Designing a nanobody against an acetolactate synthase regulatory domain

The site poses a problem of mixed chemistry: small nonpolar side chains and exposed backbone lie beside charged residues. A binder must cover the nonpolar surface without stranding a polar group away from water or a partner. The target is an acetolactate synthase 3 regulatory subunit domain protein from Maricaulaceae. All structures and binding outcomes here come from computation, not experiment.

Target: MTDTIEIAFRPAEGSVLRLIGLVERRGFEVRGLDLPAMRPDADARLKLSVRSREPGRSLETLGAQIARTHGVIGVQTRPAQAIAEGAS

Starting nanobody: QVQLVESGGGLVQAGGSLRLSCAASGFTSGYDNTYWYRQAPGKEREWVAAILESVGLTRYADSVKGRFTISRDNAKNTVYLQMNSLKPEDTAVYYCNVYDAGSGSSFSSYWGQGTQVTVSA

Numbering runs sequentially along each chain, with no antibody scheme. Every change is made in the binder, on the incumbent, the best design so far.

Variant 1. L52Y+Y99W enlarges two side chains. L52 in CDR2 rests on target G74, and Y99 in CDR3 on target R45. The predicted effect on binding is strongly unfavorable, and no reliable pose emerges. Tyrosine may be too bulky against the strand at G74, but the pair cannot be separated here.

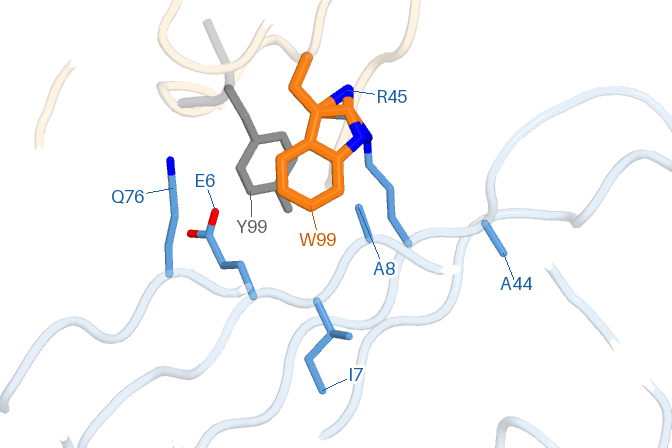
Y99W near target E6, A8, R45 and Q76, with the old side chain gray, the new one orange and target residues blue. The close-ups each come from a single predicted structure, whose polar contacts are dashed; the text counts only contacts that most of the models share.

Variant 2. In Y35N+L57M+R59Y, CDR1's Y35 covers target I73 and G74. In CDR2, L57 lies against target helix residues A64 and R68, and R59 hydrogen-bonds to the backbone of target A67 and V72. Relative to the incumbent, the predicted interaction is far weaker, with no dependable placement. Losing the ring at 35 or arginine's hydrogen-bond donors could each be responsible.

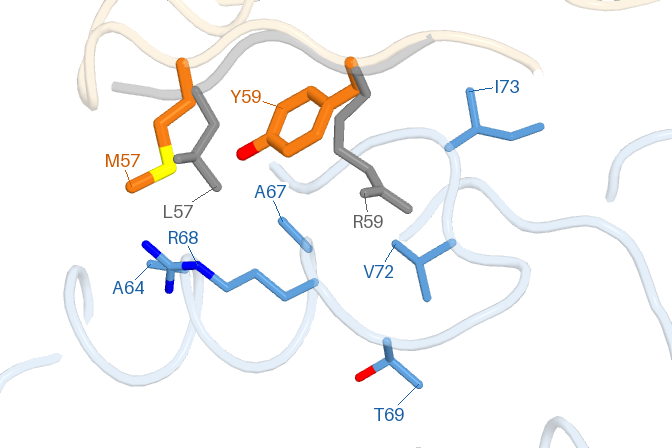
R59Y and L57M, laid onto the earlier pose, near target A64, A67, R68 and V72.

Variant 3. L57I+F107V alters the same helix contact and CDR3's F107, which spans target D34, P36, R45, L46 and K47. In silico, affinity falls steeply, and the complex is uncertain. Valine probably cannot cover what the ring does, though branching at 57 may also matter.

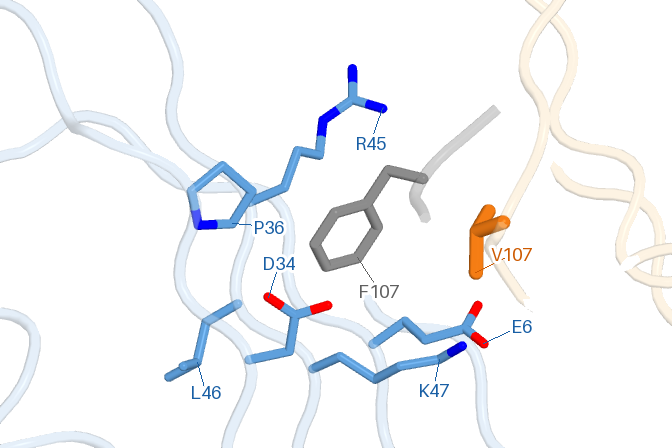
F107V, laid onto the earlier pose, near target P36, R45, L46 and K47.

Variant 4. D32G+Y35S+N97E replaces CDR1's D32, hydrogen-bonded to target Q76; Y35, over target I73 and G74; and CDR3's N97, which grazes target R45. The computed effect on binding is very unfavorable, leaving no trustworthy pose. Any attraction between glutamate and R45 apparently cannot offset stripping down the CDR1 side chains.

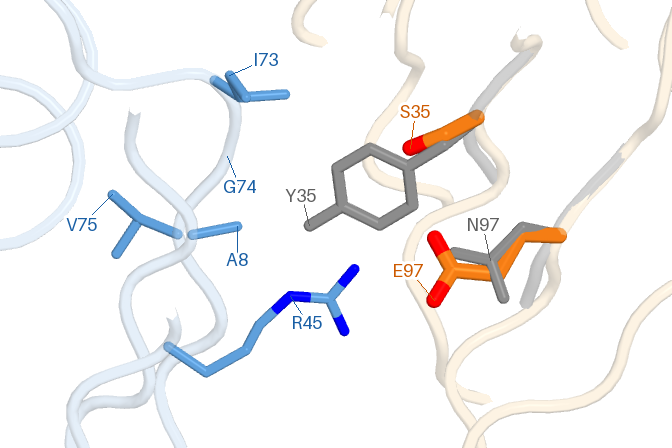
Y35S and N97E, laid onto the earlier pose, near target R45, I73 and G74.

Variant 5. Y35V+F107Y changes the ring over target I73 and the ring against target R45 to K47. Compared with the incumbent, modelled binding is much weaker, and the binder finds no clear position. Valine keeps nonpolar character but loses a flat face, while the added hydroxyl at 107 may lack room or a partner.

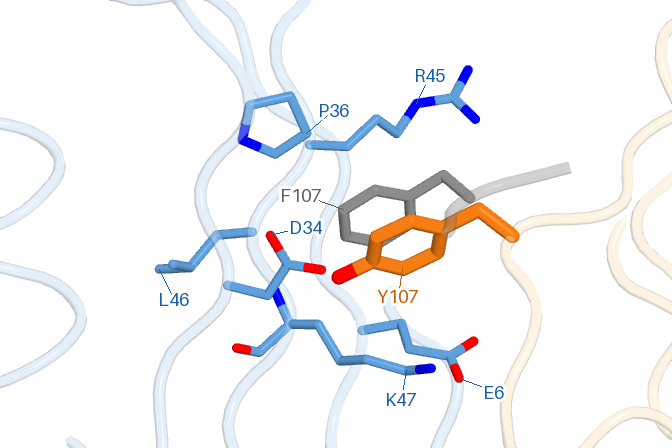
F107Y, laid onto the earlier pose, near target D34, P36, R45 and K47.

Variant 6. N33D+V55I alters CDR1's N33, hydrogen-bonded to the backbone of target V75, and CDR2's V55, which touches target G63 and A64. Predicted affinity drops sharply, without a credible pose. Aspartate lacks asparagine's donor group and would repel a backbone carbonyl, making it the likelier culprit.

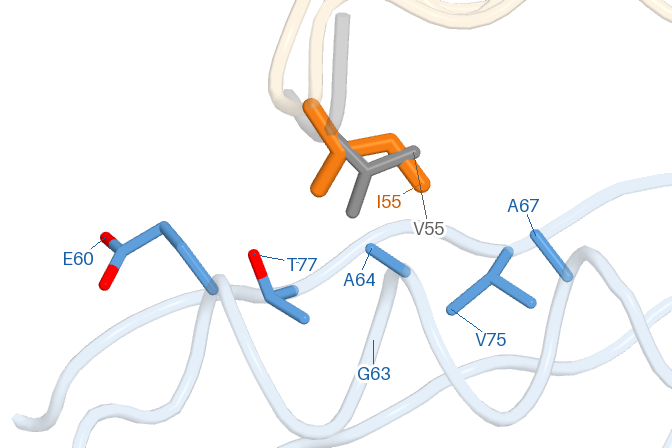
V55I, laid onto the earlier pose, near target G63, A64 and A67.

Variant 7. In D32S+A101Y+S105G, D32 bonds to target Q76, while in CDR3 A101 meets target E6 and S105 brushes target K47. The expected effect on binding is severely unfavorable, and no arrangement is convincing. Crowding by tyrosine, a looser loop and the loss of aspartate are all possible causes.

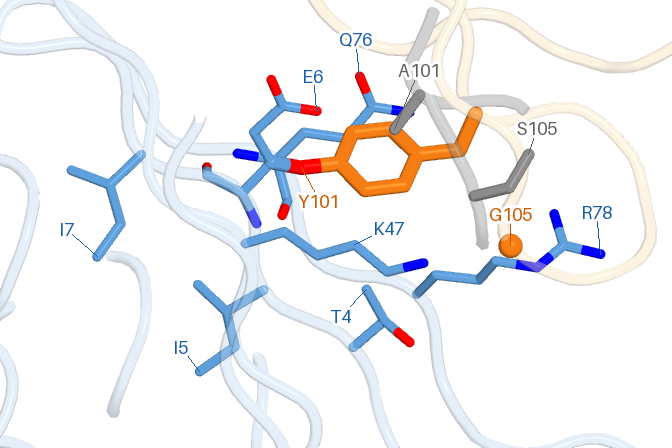
A101Y and S105G near target E6, K47, Q76 and R78.

Variant 8. V55L+Y99W enlarges the residues on target G63 and A64 and on target R45. Relative to the incumbent, the predicted interaction is stronger, and this design takes over. L55 touches target G63 and V75, and W99 reaches target E6, A8, R45 and Q76, although binder D32 and S54 lose their hydrogen bonds to target Q76 and T77. The broad indole plausibly bridges neighboring strands. Its presence here also points to L52Y as the problem in variant 1.

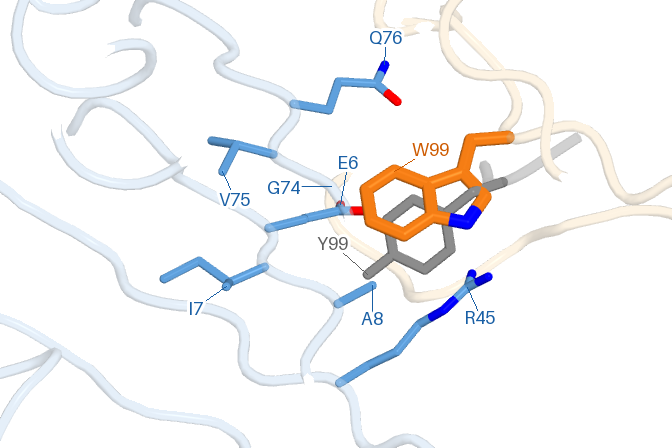
Y99W near target E6, A8, R45 and Q76.

Variant 9. G102S+S106M changes two CDR3 residues: G102, whose backbone hydrogen-bonds to target R78, and S106, which skims target E6 and K47. In silico, affinity declines. M106 rests against E6, but S102 keeps no stable contact. Glycine may permit a backbone shape that presents the loop to R78.

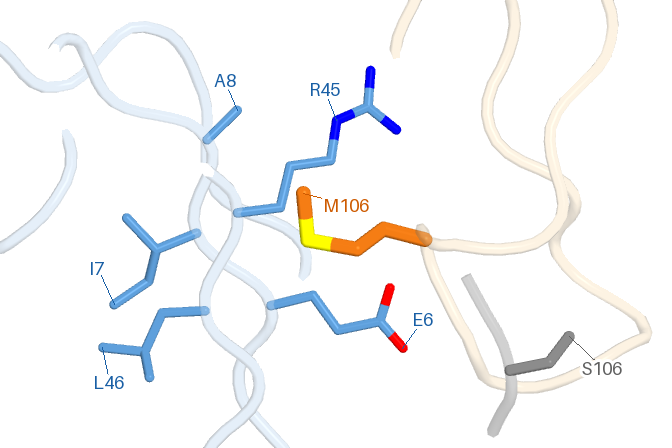
S106M, with the old binder laid onto the new pose, near target E6, R45 and L46.

Variant 10. In Y35I+L52P, Y35 now covers target A8 as well as I73 and G74, and L52 sits on G74. The predicted effect on binding is heavily unfavorable, with no settled pose. Isoleucine may be a poor substitute for a flat ring, and proline could distort CDR2.

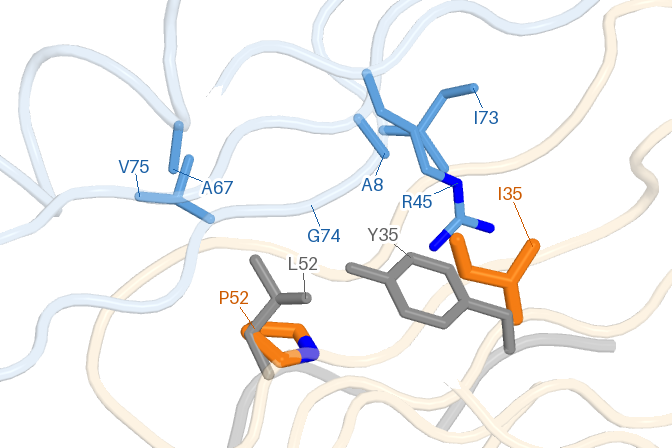
Y35I and L52P near target A8, I73 and G74.

Variant 11. L55S+R59S shortens L55, against target G63 and V75, and R59, bonded to the backbone of target A67 and V72. Against the incumbent, computed binding is far weaker, and the pose is unresolved. Serine probably offers neither leucine's nonpolar surface nor arginine's reach.

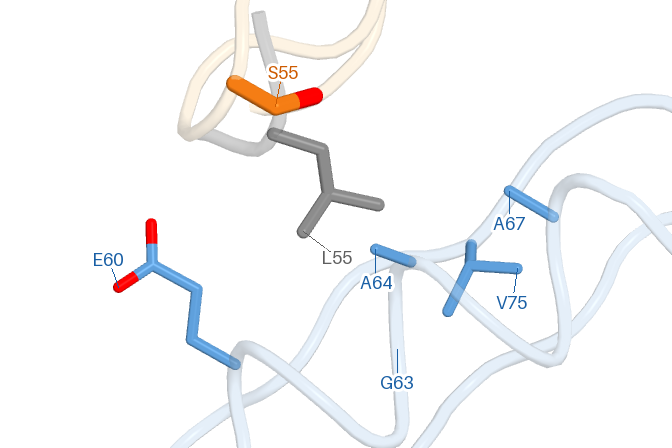
L55S, laid onto the earlier pose, near target G63, A64 and V75.

Variant 12. D32T+W99Y replaces D32, now simply resting on target Q76, and W99, spread over target E6, A8, R45 and Q76. Modelled affinity falls a long way, and no pose is reliable. Tyrosine likely covers less, but the starting design docks with it, so D32T or the combination is also suspect.

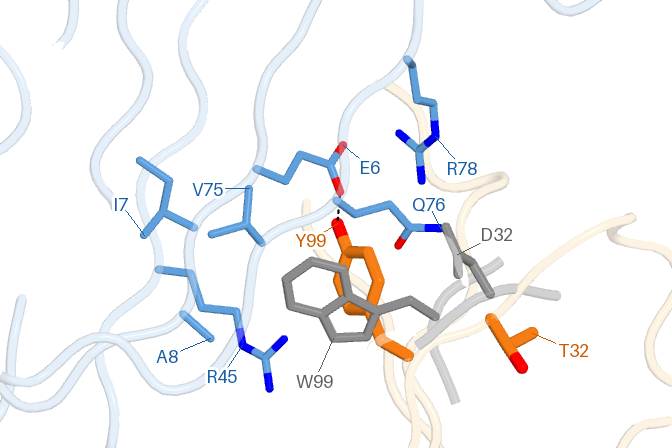
W99Y and D32T near target E6, A8, R45 and Q76.

Variant 13. L52Y+F107L+S109G changes L52 on target G74, F107 on the patch around target L46, and CDR3's S109, which scarcely meets target R45. The computed effect on binding is strongly unfavorable, with no believable complex. L52Y is already under suspicion, so this says little about leucine at 107 alone.

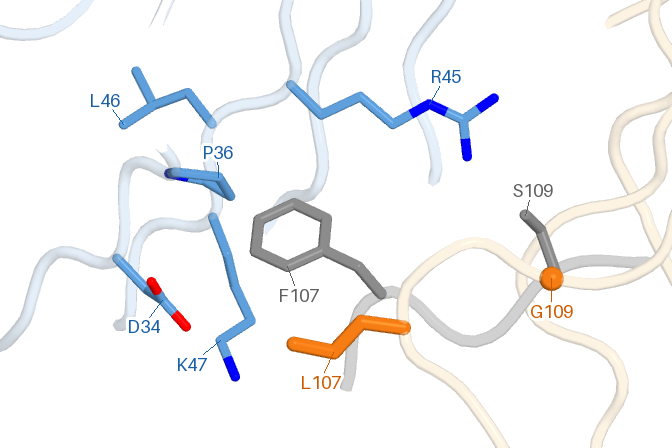
F107L and S109G, laid onto the earlier pose, near target P36, R45 and K47.

Variant 14. L57E+G102D puts acids at L57, now only just touching target A67, and G102, bonded through its backbone to target R78. Relative to the incumbent, the predicted interaction is weaker. Neither acid holds a contact, and binder L55 leaves target V75, though binder D32 regains its bond to target Q76. An acid near arginine does not guarantee a salt bridge, and losing glycine may again disturb the loop.

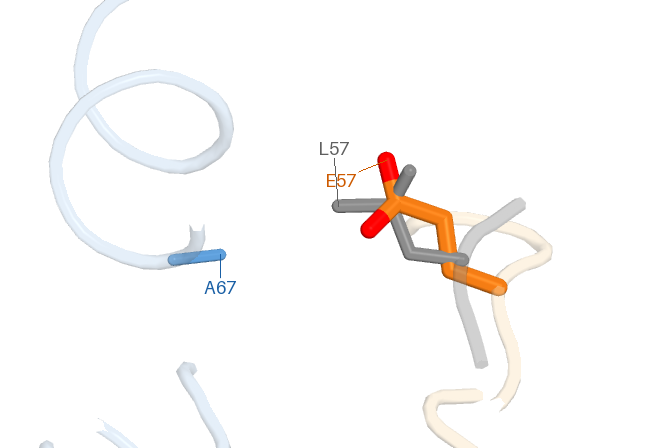
L57E beside target A67.

Variant 15. L55N+N97D alters L55, on target G63 and V75, and N97, now hydrogen-bonded to target R45. In silico, affinity declines greatly, and the placement is uncertain. Asparagine probably suits the nonpolar spot poorly. As in variant 4, an acid at 97 brings no evident rescue.

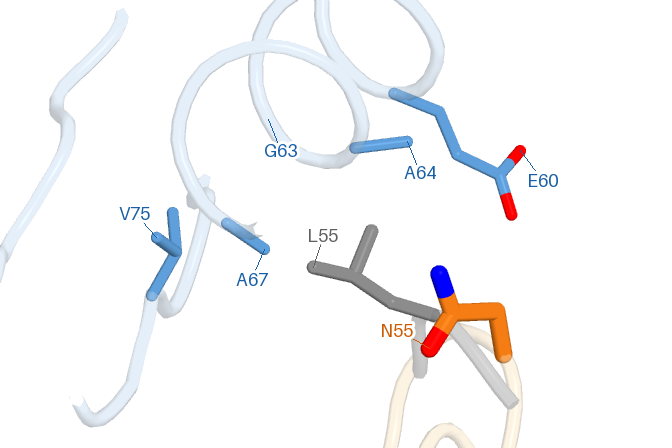
L55N, laid onto the earlier pose, near target G63, A64 and V75.

Variant 16. Y35R+R59M replaces the ring over target A8, I73 and G74 and the arginine bonded to target A67 and V72. The predicted effect on binding is unfavorable. The binder docks differently: R35 bonds to the V72 backbone and touches I73, while M59 lies on target E6, A8 and G74 to Q76. The V72 backbone seems to attract an arginine wherever it is offered, perhaps driving the shift.

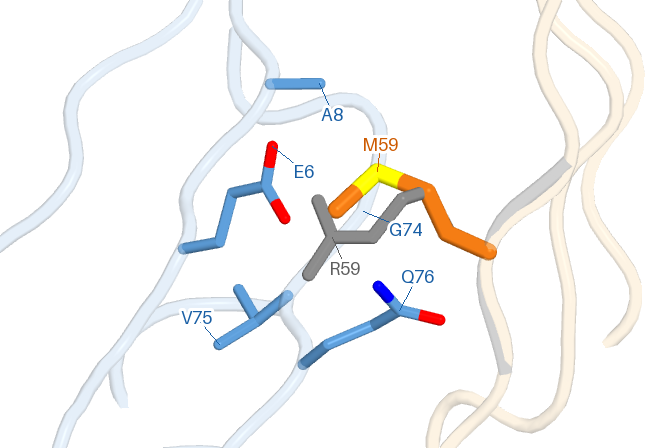
R59M, with the old binder laid onto the new pose, near target E6, A8, G74 and Q76.

Variant 17. Y35F+L55I+S105V changes Y35, over target A8, I73 and G74; L55, on target G63 and V75; and S105, whose backbone bonds to target K47. Compared with the incumbent, the predicted interaction is far stronger, and all three changes are kept. F35 covers I73 and G74, I55 meets target A64, and V105 only grazes target E6 and R78. Binder W47, A50 and L57 gain packing on target R10, I73 and A67 respectively, while binder L52 leaves G74 and N97 loses its bond to R45. Dropping the hydroxyl may let the ring settle on nonpolar surface, but no change is isolated. Isoleucine's acceptance at 55 does implicate N33D in variant 6.

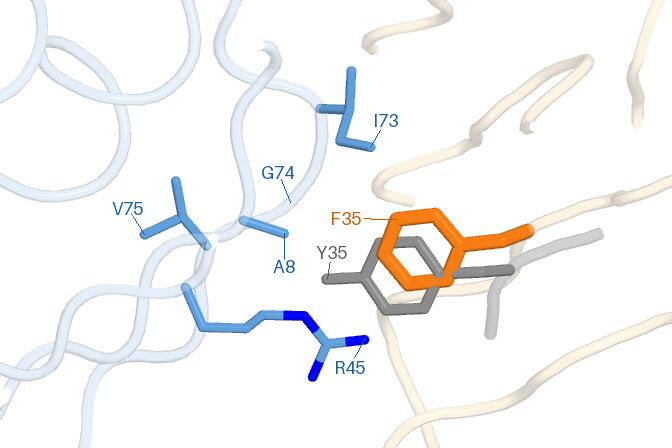
Y35F near target A8, I73 and G74.

The best design is variant 17, which differs from the start by Y35F+V55I+Y99W+S105V. It is predicted to bind far better than the start, with moderate confidence in its interface.

Final nanobody: QVQLVESGGGLVQAGGSLRLSCAASGFTSGYDNTFWYRQAPGKEREWVAAILESIGLTRYADSVKGRFTISRDNAKNTVYLQMNSLKPEDTAVYYCNVWDAGSGVSFSSYWGQGTQVTVSA

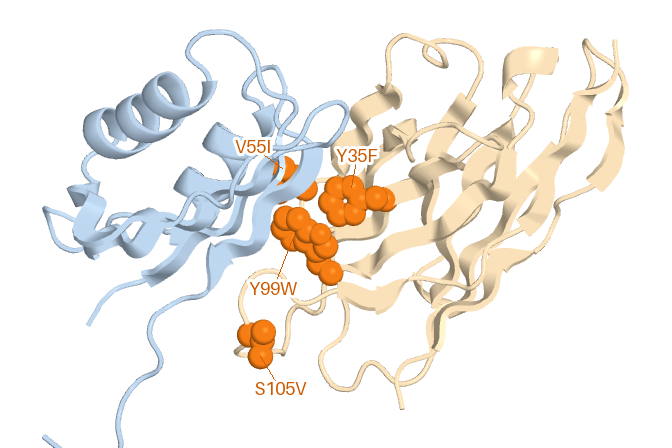
The final complex, with the target pale blue, the binder pale orange and side chains that differ from the start as orange spheres.

The predictions favor three aromatic residues on the target's strands: phenylalanine at 35 over I73 and G74, tryptophan at 99 across E6, A8, R45 and G74 to Q76, and phenylalanine at 107 against E6 and R45 to K47. Binder W47 and A50 add cover on I73. Toward the helix, they favor aliphatic side chains, with I55 on target A64 and L57 on target A67.

The favored polar contacts often involve backbone. Binder N33 bonds to the main chain of target V75, and R59 to that of A67 and V72. The CDR3 backbone at 100, 101 and 103 engages target R78, perhaps helped by glycine at 102. Binder Y37 and S106 bond to target D43 and K47.

Since every variant combines changes, the cautions are tentative. The predictions disfavor nonaromatic residues at 35, polar ones at 55, tyrosine or proline at 52, new acids at 33, 57 or 97, and replacing D32, R59, G102 or F107.